# Shaping an antibody against a fructose transporter's IIA subunit

The target is subunit IIA of a PTS fructose transporter from Rhodobacterales, or possibly one domain of it. The site combines its amino terminus, several loops and nearby stretches of helix and strand.

Target sequence: MIGIVIVGHGRLAEEYLAAIEHVMGPQKGIRAVSIAAECDRSKKQSEICDVANFVDTGTGVIVVTDMFGGSPSNLSMKACDCDNRRILYGANLPMLLKLAKSRTMSVDQALNVSMEAGKKYINCCNGSAGI

Starting antibody Fv: VH: QVQLQQSGPRLVRPSQTLSLTCAISGDSITNPIHLWSWIRQSPSRGLEWLGRTYASNPEGNKYAVSVESRITVNPDTSRNQFTLQLNSVTPEDTALYYCARASNSPNVLLLFDYWGQGTLVTVSS VL: QSALTQPASVSGSPGQSITISCTGTSSDFRSDEYLHWYQQHPDKAPKVLLYEVSKRASGVSSRFSGSKSGNTASLTISGLQAEDQADYHCQSFVSSARLVFGGGTKLTVL

Modelled complex:
Amino acid sequence: MIGIVIVGHGRLAEEYLAAIEHVMGPQKGIRAVSIAAECDRSKKQSEICDVANFVDTGTGVIVVTDMFGGSPSNLSMKACDCDNRRILYGANLPMLLKLAKSRTMSVDQALNVSMEAGKKYINCCNGSAGI
Amino acid sequence: QVQLQQSGPRLVRPSQTLSLTCAISGDSITNPIHLWSWIRQSPSRGLEWLGRTYASNPEGNKYAVSVESRITVNPDTSRNQFTLQLNSVTPEDTALYYCARASNSPNVLLLFDYWGQGTLVTVSS
Amino acid sequence: QSALTQPASVSGSPGQSITISCTGTSSDFRSDEYLHWYQQHPDKAPKVLLYEVSKRASGVSSRFSGSKSGNTASLTISGLQAEDQADYHCQSFVSSARLVFGGGTKLTVL
Repeated sequence: MIGIVIVGHGRLAEEYLAAIEHVMGPQKGIRAVSIAAECDRSKKQSEICDVANFVDTGTGVIVVTDMFGGSPSNLSMKACDCDNRRILYGANLPMLLKLAKSRTMSVDQALNVSMEAGKKYINCCNGSAGI
Repeated sequence: QVQLQQSGPRLVRPSQTLSLTCAISGDSITNPIHLWSWIRQSPSRGLEWLGRTYASNPEGNKYAVSVESRITVNPDTSRNQFTLQLNSVTPEDTALYYCARASNSPNVLLLFDYWGQGTLVTVSS
Repeated sequence: QSALTQPASVSGSPGQSITISCTGTSSDFRSDEYLHWYQQHPDKAPKVLLYEVSKRASGVSSRFSGSKSGNTASLTISGLQAEDQADYHCQSFVSSARLVFGGGTKLTVL
């Protein structure tokens, strides 16, 4: 199964993992890494690589980040500088839930279905249409 | 019931290729929550993981560093089996060889829950 | 550099408790998720005994228990019985190319 590393600002990654486990129960091979504003960037980059290696049973890894171009994405690049690993940025809960349910797919297929789920549930309405 | 049935020669000459087959019943080799592995056992080294195949993914083969230059593990999805090929064998490759299934699910990781019966392979002139 | 260290042999009398150690590096023991124990009777394939340090496989007696402290995992057998005479192997995982077993411990019941 695909290993997952969630990397985000503050406690965001930890809270995403908690939300996944609330919906789906405990999940082996999914880990969270927190980026503090004043973190040591070199040590954090090494930590993300180590966690990616830890969840990598040989069937792929997806590192999921909260936004493109932020510290979580930039510090995760080295962890995904090898075959069968990818970064998925711009996380939301629908994307993460779809990814967690898609871990038996290929990495590229899991990325595609997760990106589609994340985009599909971004919309707007007025409060009177709430049924 | 899941069963792993091994077959192959028990005597191999030095410099030749050791070739073993593991036939799977009660499960599919393409099951995405399982890895299909070869493990050998000798008195001097104990259990030694050699490598595995993950037939659900073309990039799913991984090998132990100690043998990676000589080993190939090939899935055969049409026969629901997988093979070990170990090239250029020496007497140090004499061991009891097992095939085994490893769990790779959200609930359990890398647990070898089903094993073949074992094949004692002797490498000698 | 890859094998886990176990005592080659341990012995005990019926009714006693014994402990089998399994020692590795901090890399070998990053988490409980990959730390498993197998029992192997003579002329038989290994069977799952404990998984994730201390969880018993289906049908395994509560006489078998496991723990981990630092870089050492321990398998404890209480109330030793004749059928416990077997080889015992620990396992860990470091990376996709490095799955390791201990050297194995032969348990003799006197």

Binder residues carry H: for the heavy chain or L: for the light chain, and target residues have no prefix. Numbering runs sequentially along each chain. Each variant is built on and compared with the template, the best design so far. All structures and binding effects here are computed, and none has been tested by experiment.

## The heavy chain's third loop

H:Leu110, in CDR-H3, rests against Thr57. Is binding preserved in the H:L110G variant? No, predicted binding falls sharply, and no reliable bound arrangement emerges. Glycine removes the whole side chain, probably leaving a gap beside Thr57 and loosening the loop.

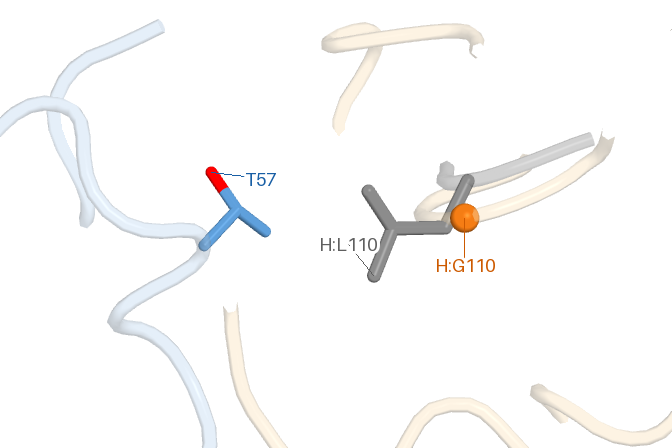
H:L110G beside Thr57, with the old side chain in gray, the new residue in orange and target residues in blue. Dashes in these pictures mark polar contacts in a single prediction; the text counts only contacts that most of the models share.

H:Asn104 hydrogen-bonds to Thr57, while H:Asn107 only grazes Lys28. If the binder carried H:N104A and H:N107Q, would binding get stronger? No, it is predicted to weaken greatly. Alanine's side chain cannot hydrogen-bond, which is a plausible cause, though the pair does not isolate either mutation.

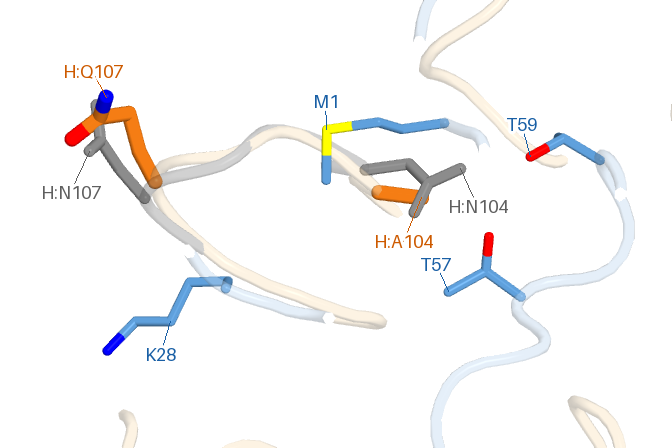
H:N104A and H:N107Q with target Met1, Lys28, Thr57 and Thr59.

H:Pro106 sits against Met1 and shares a backbone hydrogen bond with Lys28. Does H:P106L, together with H:N104F at the Thr57 contact, make a better, worse or equivalent binder? A far worse one, by prediction. Two larger hydrophobic groups replace a polar amide and a rigid ring, possibly spoiling both the loop's chemistry and its shape.

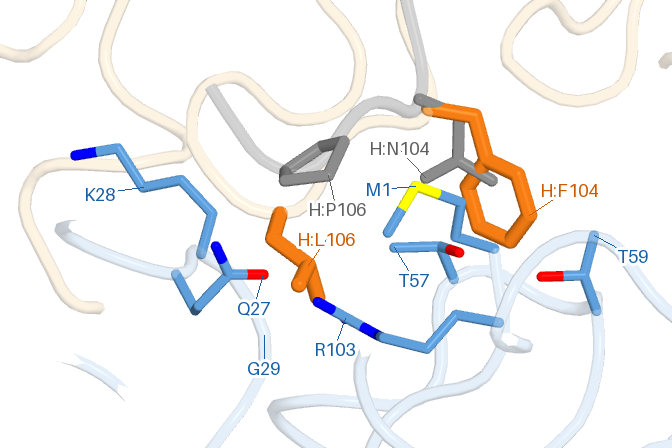
H:N104F and H:P106L near target Met1, Lys28 and Thr57.

How does H:N104G alone, which removes the amide that bonds to Thr57, compare with the template? It is expected to bind much more weakly. This position matters by itself, perhaps through polar contacts, perhaps because glycine makes the loop too flexible.

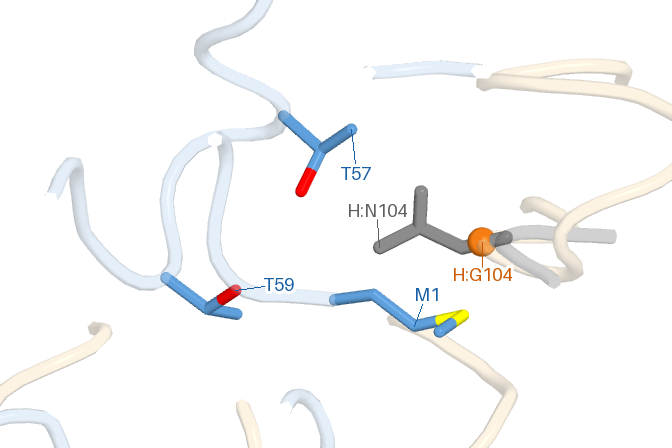
H:N104G with target Met1, Thr57 and Thr59.

H:Ser105 brushes Met1 and Lys28, the residues that H:Pro106 holds more closely. Do H:S105M and H:P106Q undermine what the template does well? Yes, severely, in the prediction. Losing proline's backbone constraint may unsettle the bond to Lys28, although the longer methionine could also interfere.

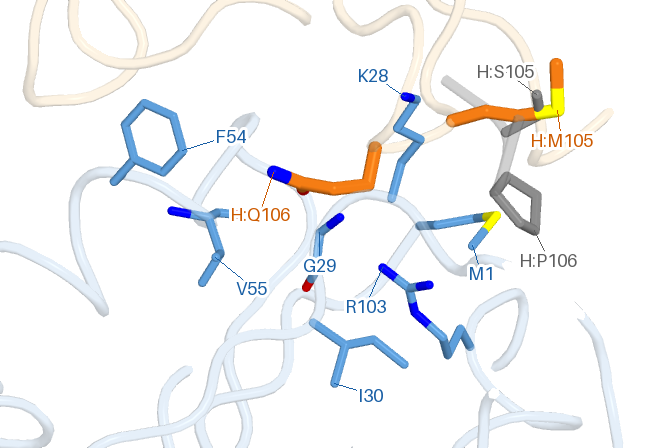
H:S105M and H:P106Q near target Met1, Lys28 and Gly29.

## The charged patch around Lys28 and Arg31

L:Glu52 forms a salt bridge with Lys28, and elsewhere H:Asn57 lightly contacts Asn84. Does combining H:N57T with L:E52Q strengthen, weaken or preserve binding? It weakens it greatly, by this estimate. Glutamine keeps glutamate's size but loses its charge, which may matter because the positive L:Lys55 also lies near Lys28. The heavy-chain mutation could contribute too.

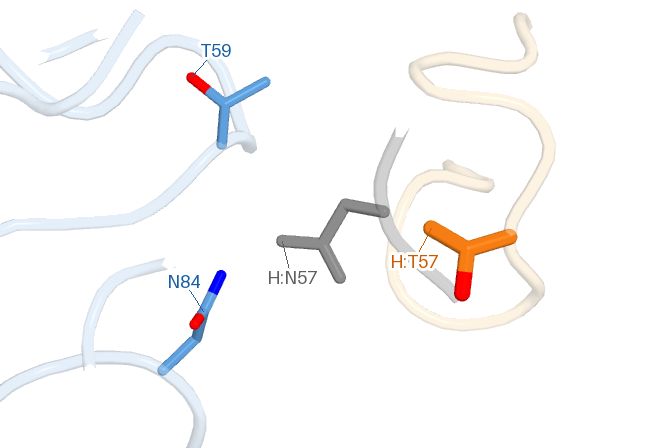
H:N57T with target Thr59 and Asn84.

L:Glu33 lies against Lys28 and pairs with Arg31. Is binding preserved when L:E33S is joined by L:E52T, at the Lys28 salt bridge? No, modelled binding is much reduced. Neither short, neutral replacement can form a salt bridge, suggesting that this positive patch needs acidic partners, though their separate contributions are unknown.

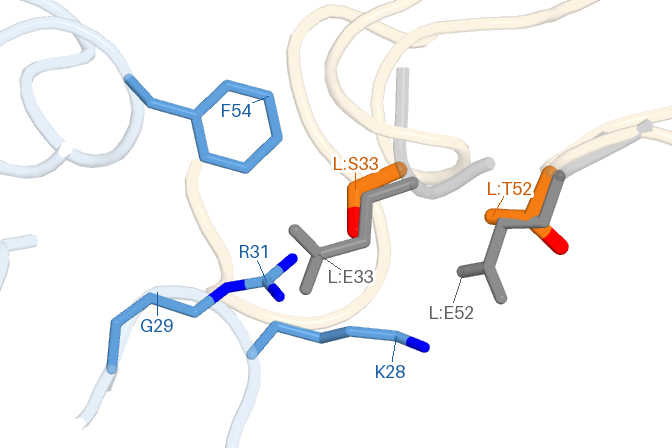
L:E33S and L:E52T with target Lys28, Gly29, Arg31 and Phe54.

## The surface from Met1 to Phe54 and Thr57

Would binding get stronger with H:P106G, which replaces the proline touching Met1 and bonding to Lys28? No, the prediction is far weaker binding. Glycine can still make backbone hydrogen bonds, so the likely loss is the ring's packing, its stiffness or both.

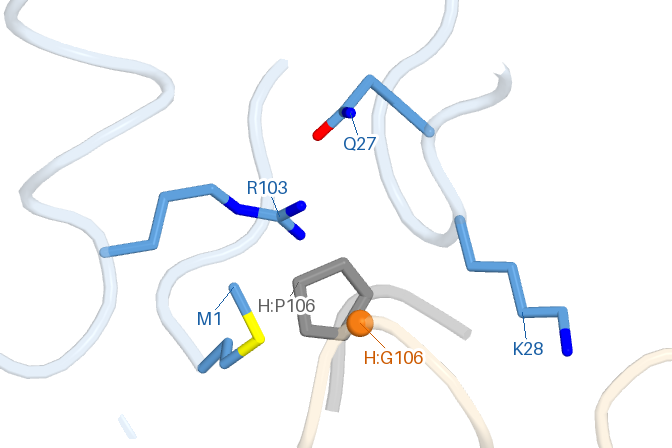
H:P106G with target Met1, Gln27, Lys28 and Arg103.

H:N104S puts a hydroxyl in place of the amide that bonds to Thr57. Is this binder better, worse or equivalent? It is predicted to be far worse. Polarity alone seems insufficient: asparagine reaches farther than serine and offers separate donor and acceptor groups.

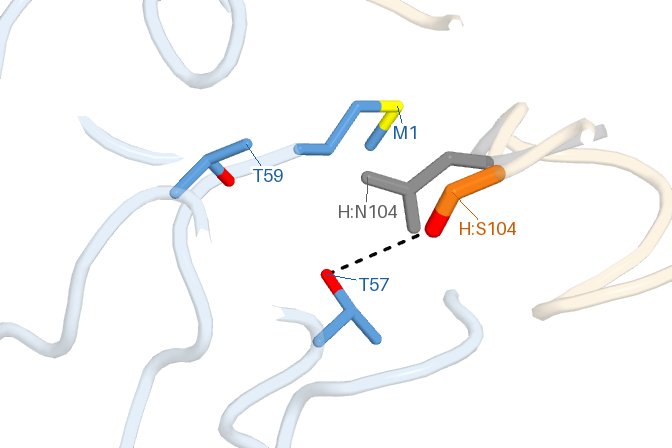
H:N104S with target Met1, Thr57 and Thr59.

L:Tyr34 presses against Phe54 and Thr57 and hydrogen-bonds to the Phe54 backbone, while H:Val108 just reaches Lys28. How does a variant with H:V108R and L:Y34P compare? Its computed binding is much weaker than the template's. Proline lacks tyrosine's aromatic ring and hydroxyl, and arginine may bring positive charge near Lys28. Either could explain the drop.

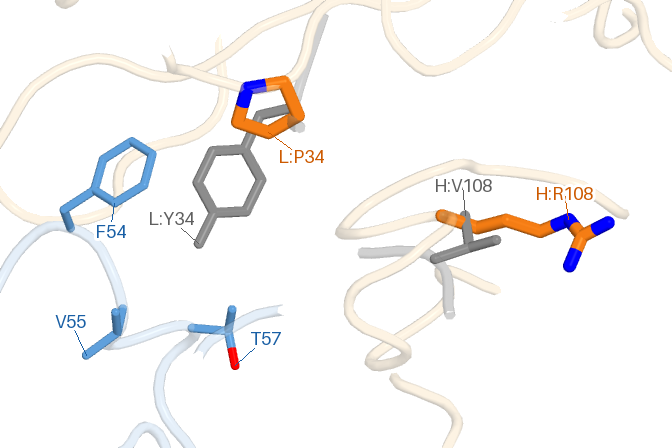
H:V108R and L:Y34P with target Phe54, Val55 and Thr57.

H:Leu109 leans on Lys28, whose backbone bonds to H:Pro106. Do H:P106G and H:L109W undermine the template's binding? Yes, the predicted loss is large. H:P106G does comparable harm alone, so all we learn about tryptophan is that it offers no rescue.

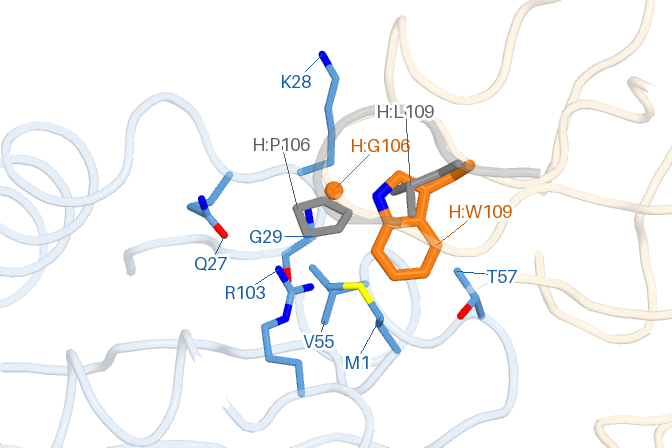
H:P106G and H:L109W near target Met1, Lys28 and Thr57.

## The light chain's third loop

In CDR-L3, L:Ser95 has no consistent target contact, and L:Ser96 skims Asp56 and Gly58. Do L:S95G and L:S96R strengthen, weaken or preserve binding? They strengthen it greatly, by this estimate, and both enter the template.

L:Arg96 lies against Asn53 and hydrogen-bonds to it, including backbone to backbone, despite the like charge of nearby Arg85. L:Gly95 lightly touches Asn53, Phe54 and Asp56, and L:Ala97 gains a backbone bond with Asp56. Farther away, H:Tyr54 bonds to the backbone of Thr104, while H:Asn104 trades its Thr57 bond for one to the Met1 backbone. Glycine may let the loop settle closer while arginine supplies contact surface, but neither can be credited alone.

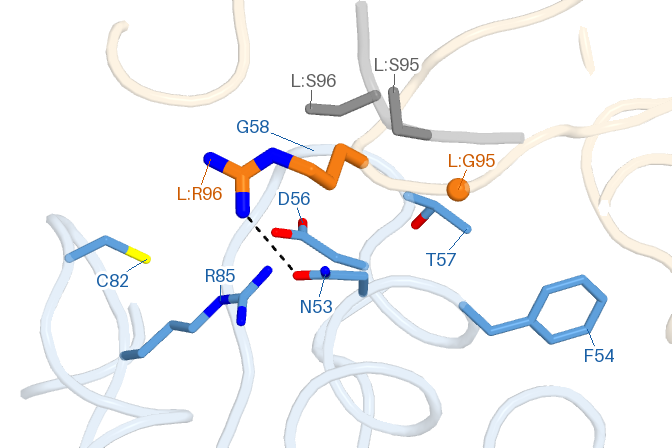
L:S95G and L:S96R near target Asn53, Phe54, Asp56 and Arg85.

## Contacts across the two chains

In this template, H:Asn107 makes glancing contact with Pro26 and Lys28. Would H:N107D make binding stronger? No, it is predicted to weaken. Aspartate only grazes Lys28 and forms no salt bridge. Elsewhere, H:Asn104 switches from Met1 to Thr57, H:Tyr54 loses its Thr104 bond, and Gly58 loses contact with H:Lys62 while gaining a bond from H:Arg52. An added charge without a close partner may shift the fit for little return.

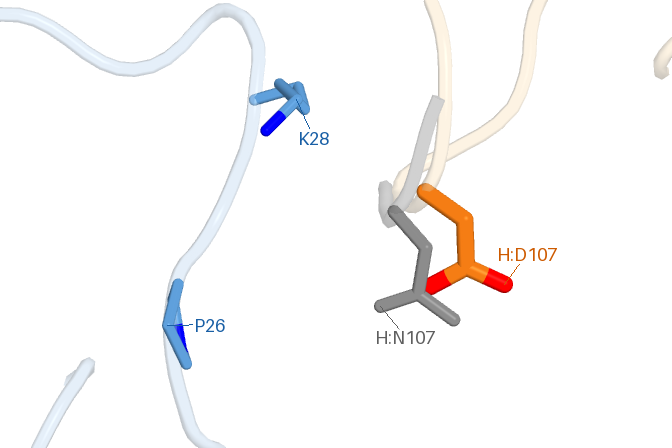
H:N107D with target Pro26 and Lys28.

H:Asn104 and H:Pro106 both touch Met1 in the template, bonding to the backbones of Met1 and Lys28 respectively. Is a binder with H:N104V and H:P106G better, worse or equivalent? Far worse in the prediction, with no dependable placement on the target. This fits the earlier sensitivity of both positions, and the altered light chain evidently cannot compensate.

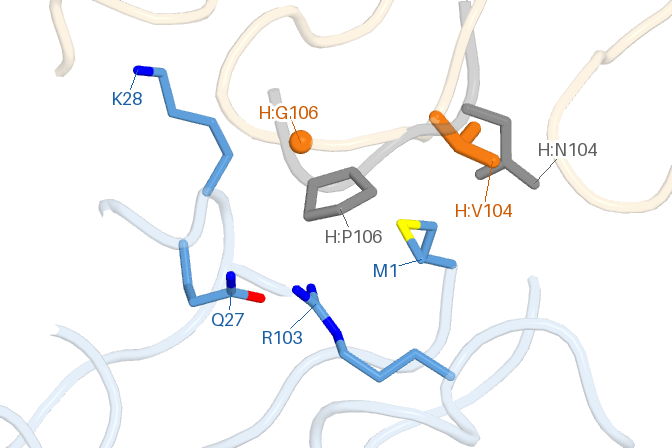
H:N104V and H:P106G with target Met1, Gln27, Lys28 and Arg103.

L:Ala97 shares a backbone bond with Asp56 and nestles against Thr57. How does the L:A97G variant bind compared with the template? More weakly, as modelled. The backbone bond survives, but both this residue and L:Tyr34 lose their packing against Thr57. H:Tyr54 also loses its Thr104 bond, while H:Arg52 gains one to Gly58 and H:Asn104 one to Thr57. Alanine's methyl group probably helps seat the light chain.

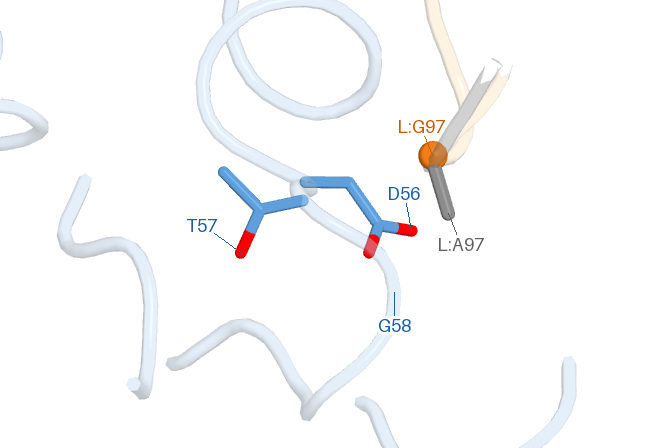
L:A97G with target Asp56, Thr57 and Gly58.

## The heavy chain's first loop

H:Pro32 rests on the target's Thr104, and H:Asn104 holds Met1. Do H:P32S and H:N104V undermine the template? Yes, predicted binding drops steeply. Valine cannot reproduce the amide's hydrogen bonding, a likely factor, while the cost of losing this proline remains unresolved.

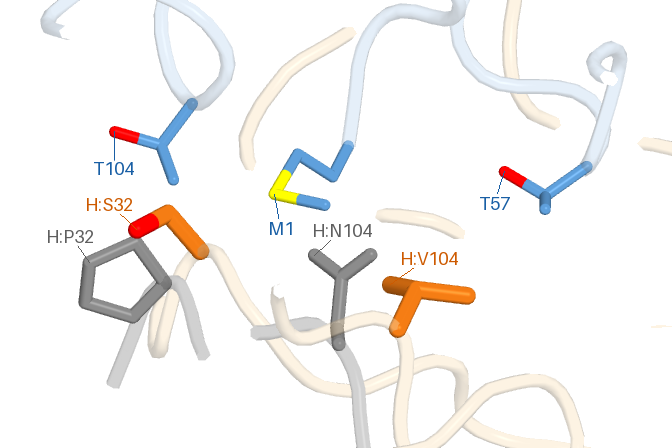
H:P32S and H:N104V with target Met1, Thr57 and Thr104.

H:Leu35 makes no lasting contact with the target. Does H:L35F strengthen, weaken or preserve binding? It strengthens it, by this estimate, and joins the template. The phenylalanine reaches Thr59, although H:Tyr54 loses its bond to Thr104. The larger ring plausibly fills space that leucine leaves open.

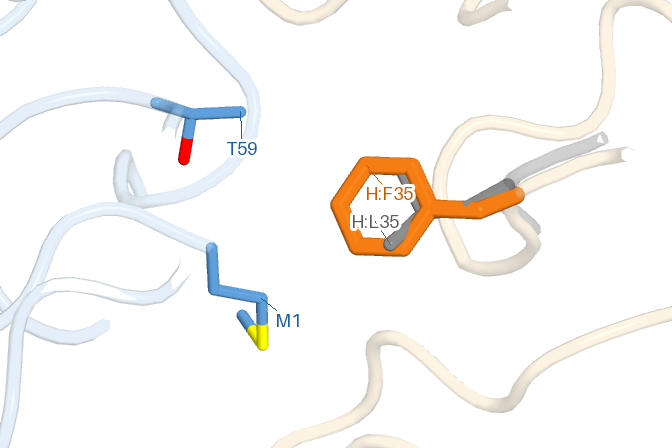
H:L35F with target Met1 and Thr59.

## The interface as a whole

The best design carries L:S95G, L:S96R and H:L35F. It is predicted to bind far better than the starting design, with moderate confidence in its modelled interface.

Its sequence: VH: QVQLQQSGPRLVRPSQTLSLTCAISGDSITNPIHFWSWIRQSPSRGLEWLGRTYASNPEGNKYAVSVESRITVNPDTSRNQFTLQLNSVTPEDTALYYCARASNSPNVLLLFDYWGQGTLVTVSS VL: QSALTQPASVSGSPGQSITISCTGTSSDFRSDEYLHWYQQHPDKAPKVLLYEVSKRASGVSSRFSGSKSGNTASLTISGLQAEDQADYHCQSFVGRARLVFGGGTKLTVL

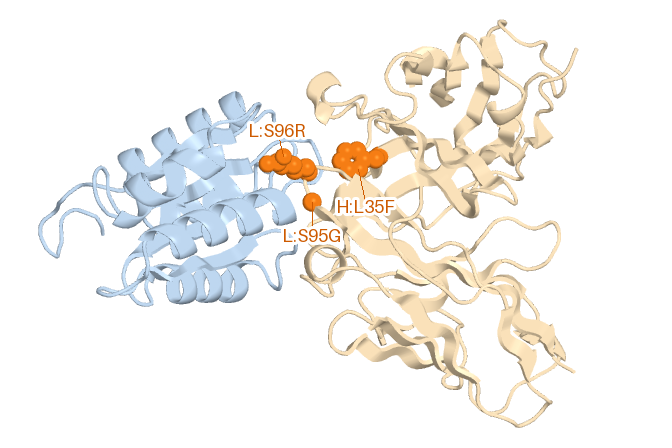
The whole complex, with the target in pale blue, the binder in pale orange and side chains that differ from the start as orange spheres.

The predictions favor a CDR-H3 that keeps the amide of H:Asn104, the rigid ring of H:Pro106 and the hydrophobic bulk of H:Leu110 against Met1, Lys28 and Thr57. Single mutations support all three. Paired mutations suggest, less directly, keeping acidic L:Glu33 and L:Glu52 opposite Arg31 and Lys28, and aromatic L:Tyr34 against Phe54.

Around that core, they favor L:Gly95 together with L:Arg96 beside Asn53, the small methyl of L:Ala97 against Thr57, and an aromatic H:Phe35 on Thr59. They argue against placing glycine where a side chain already packs against the target, removing the acidic partners of the positive patch, or swapping H:Asn107 for aspartate merely because a lysine is nearby.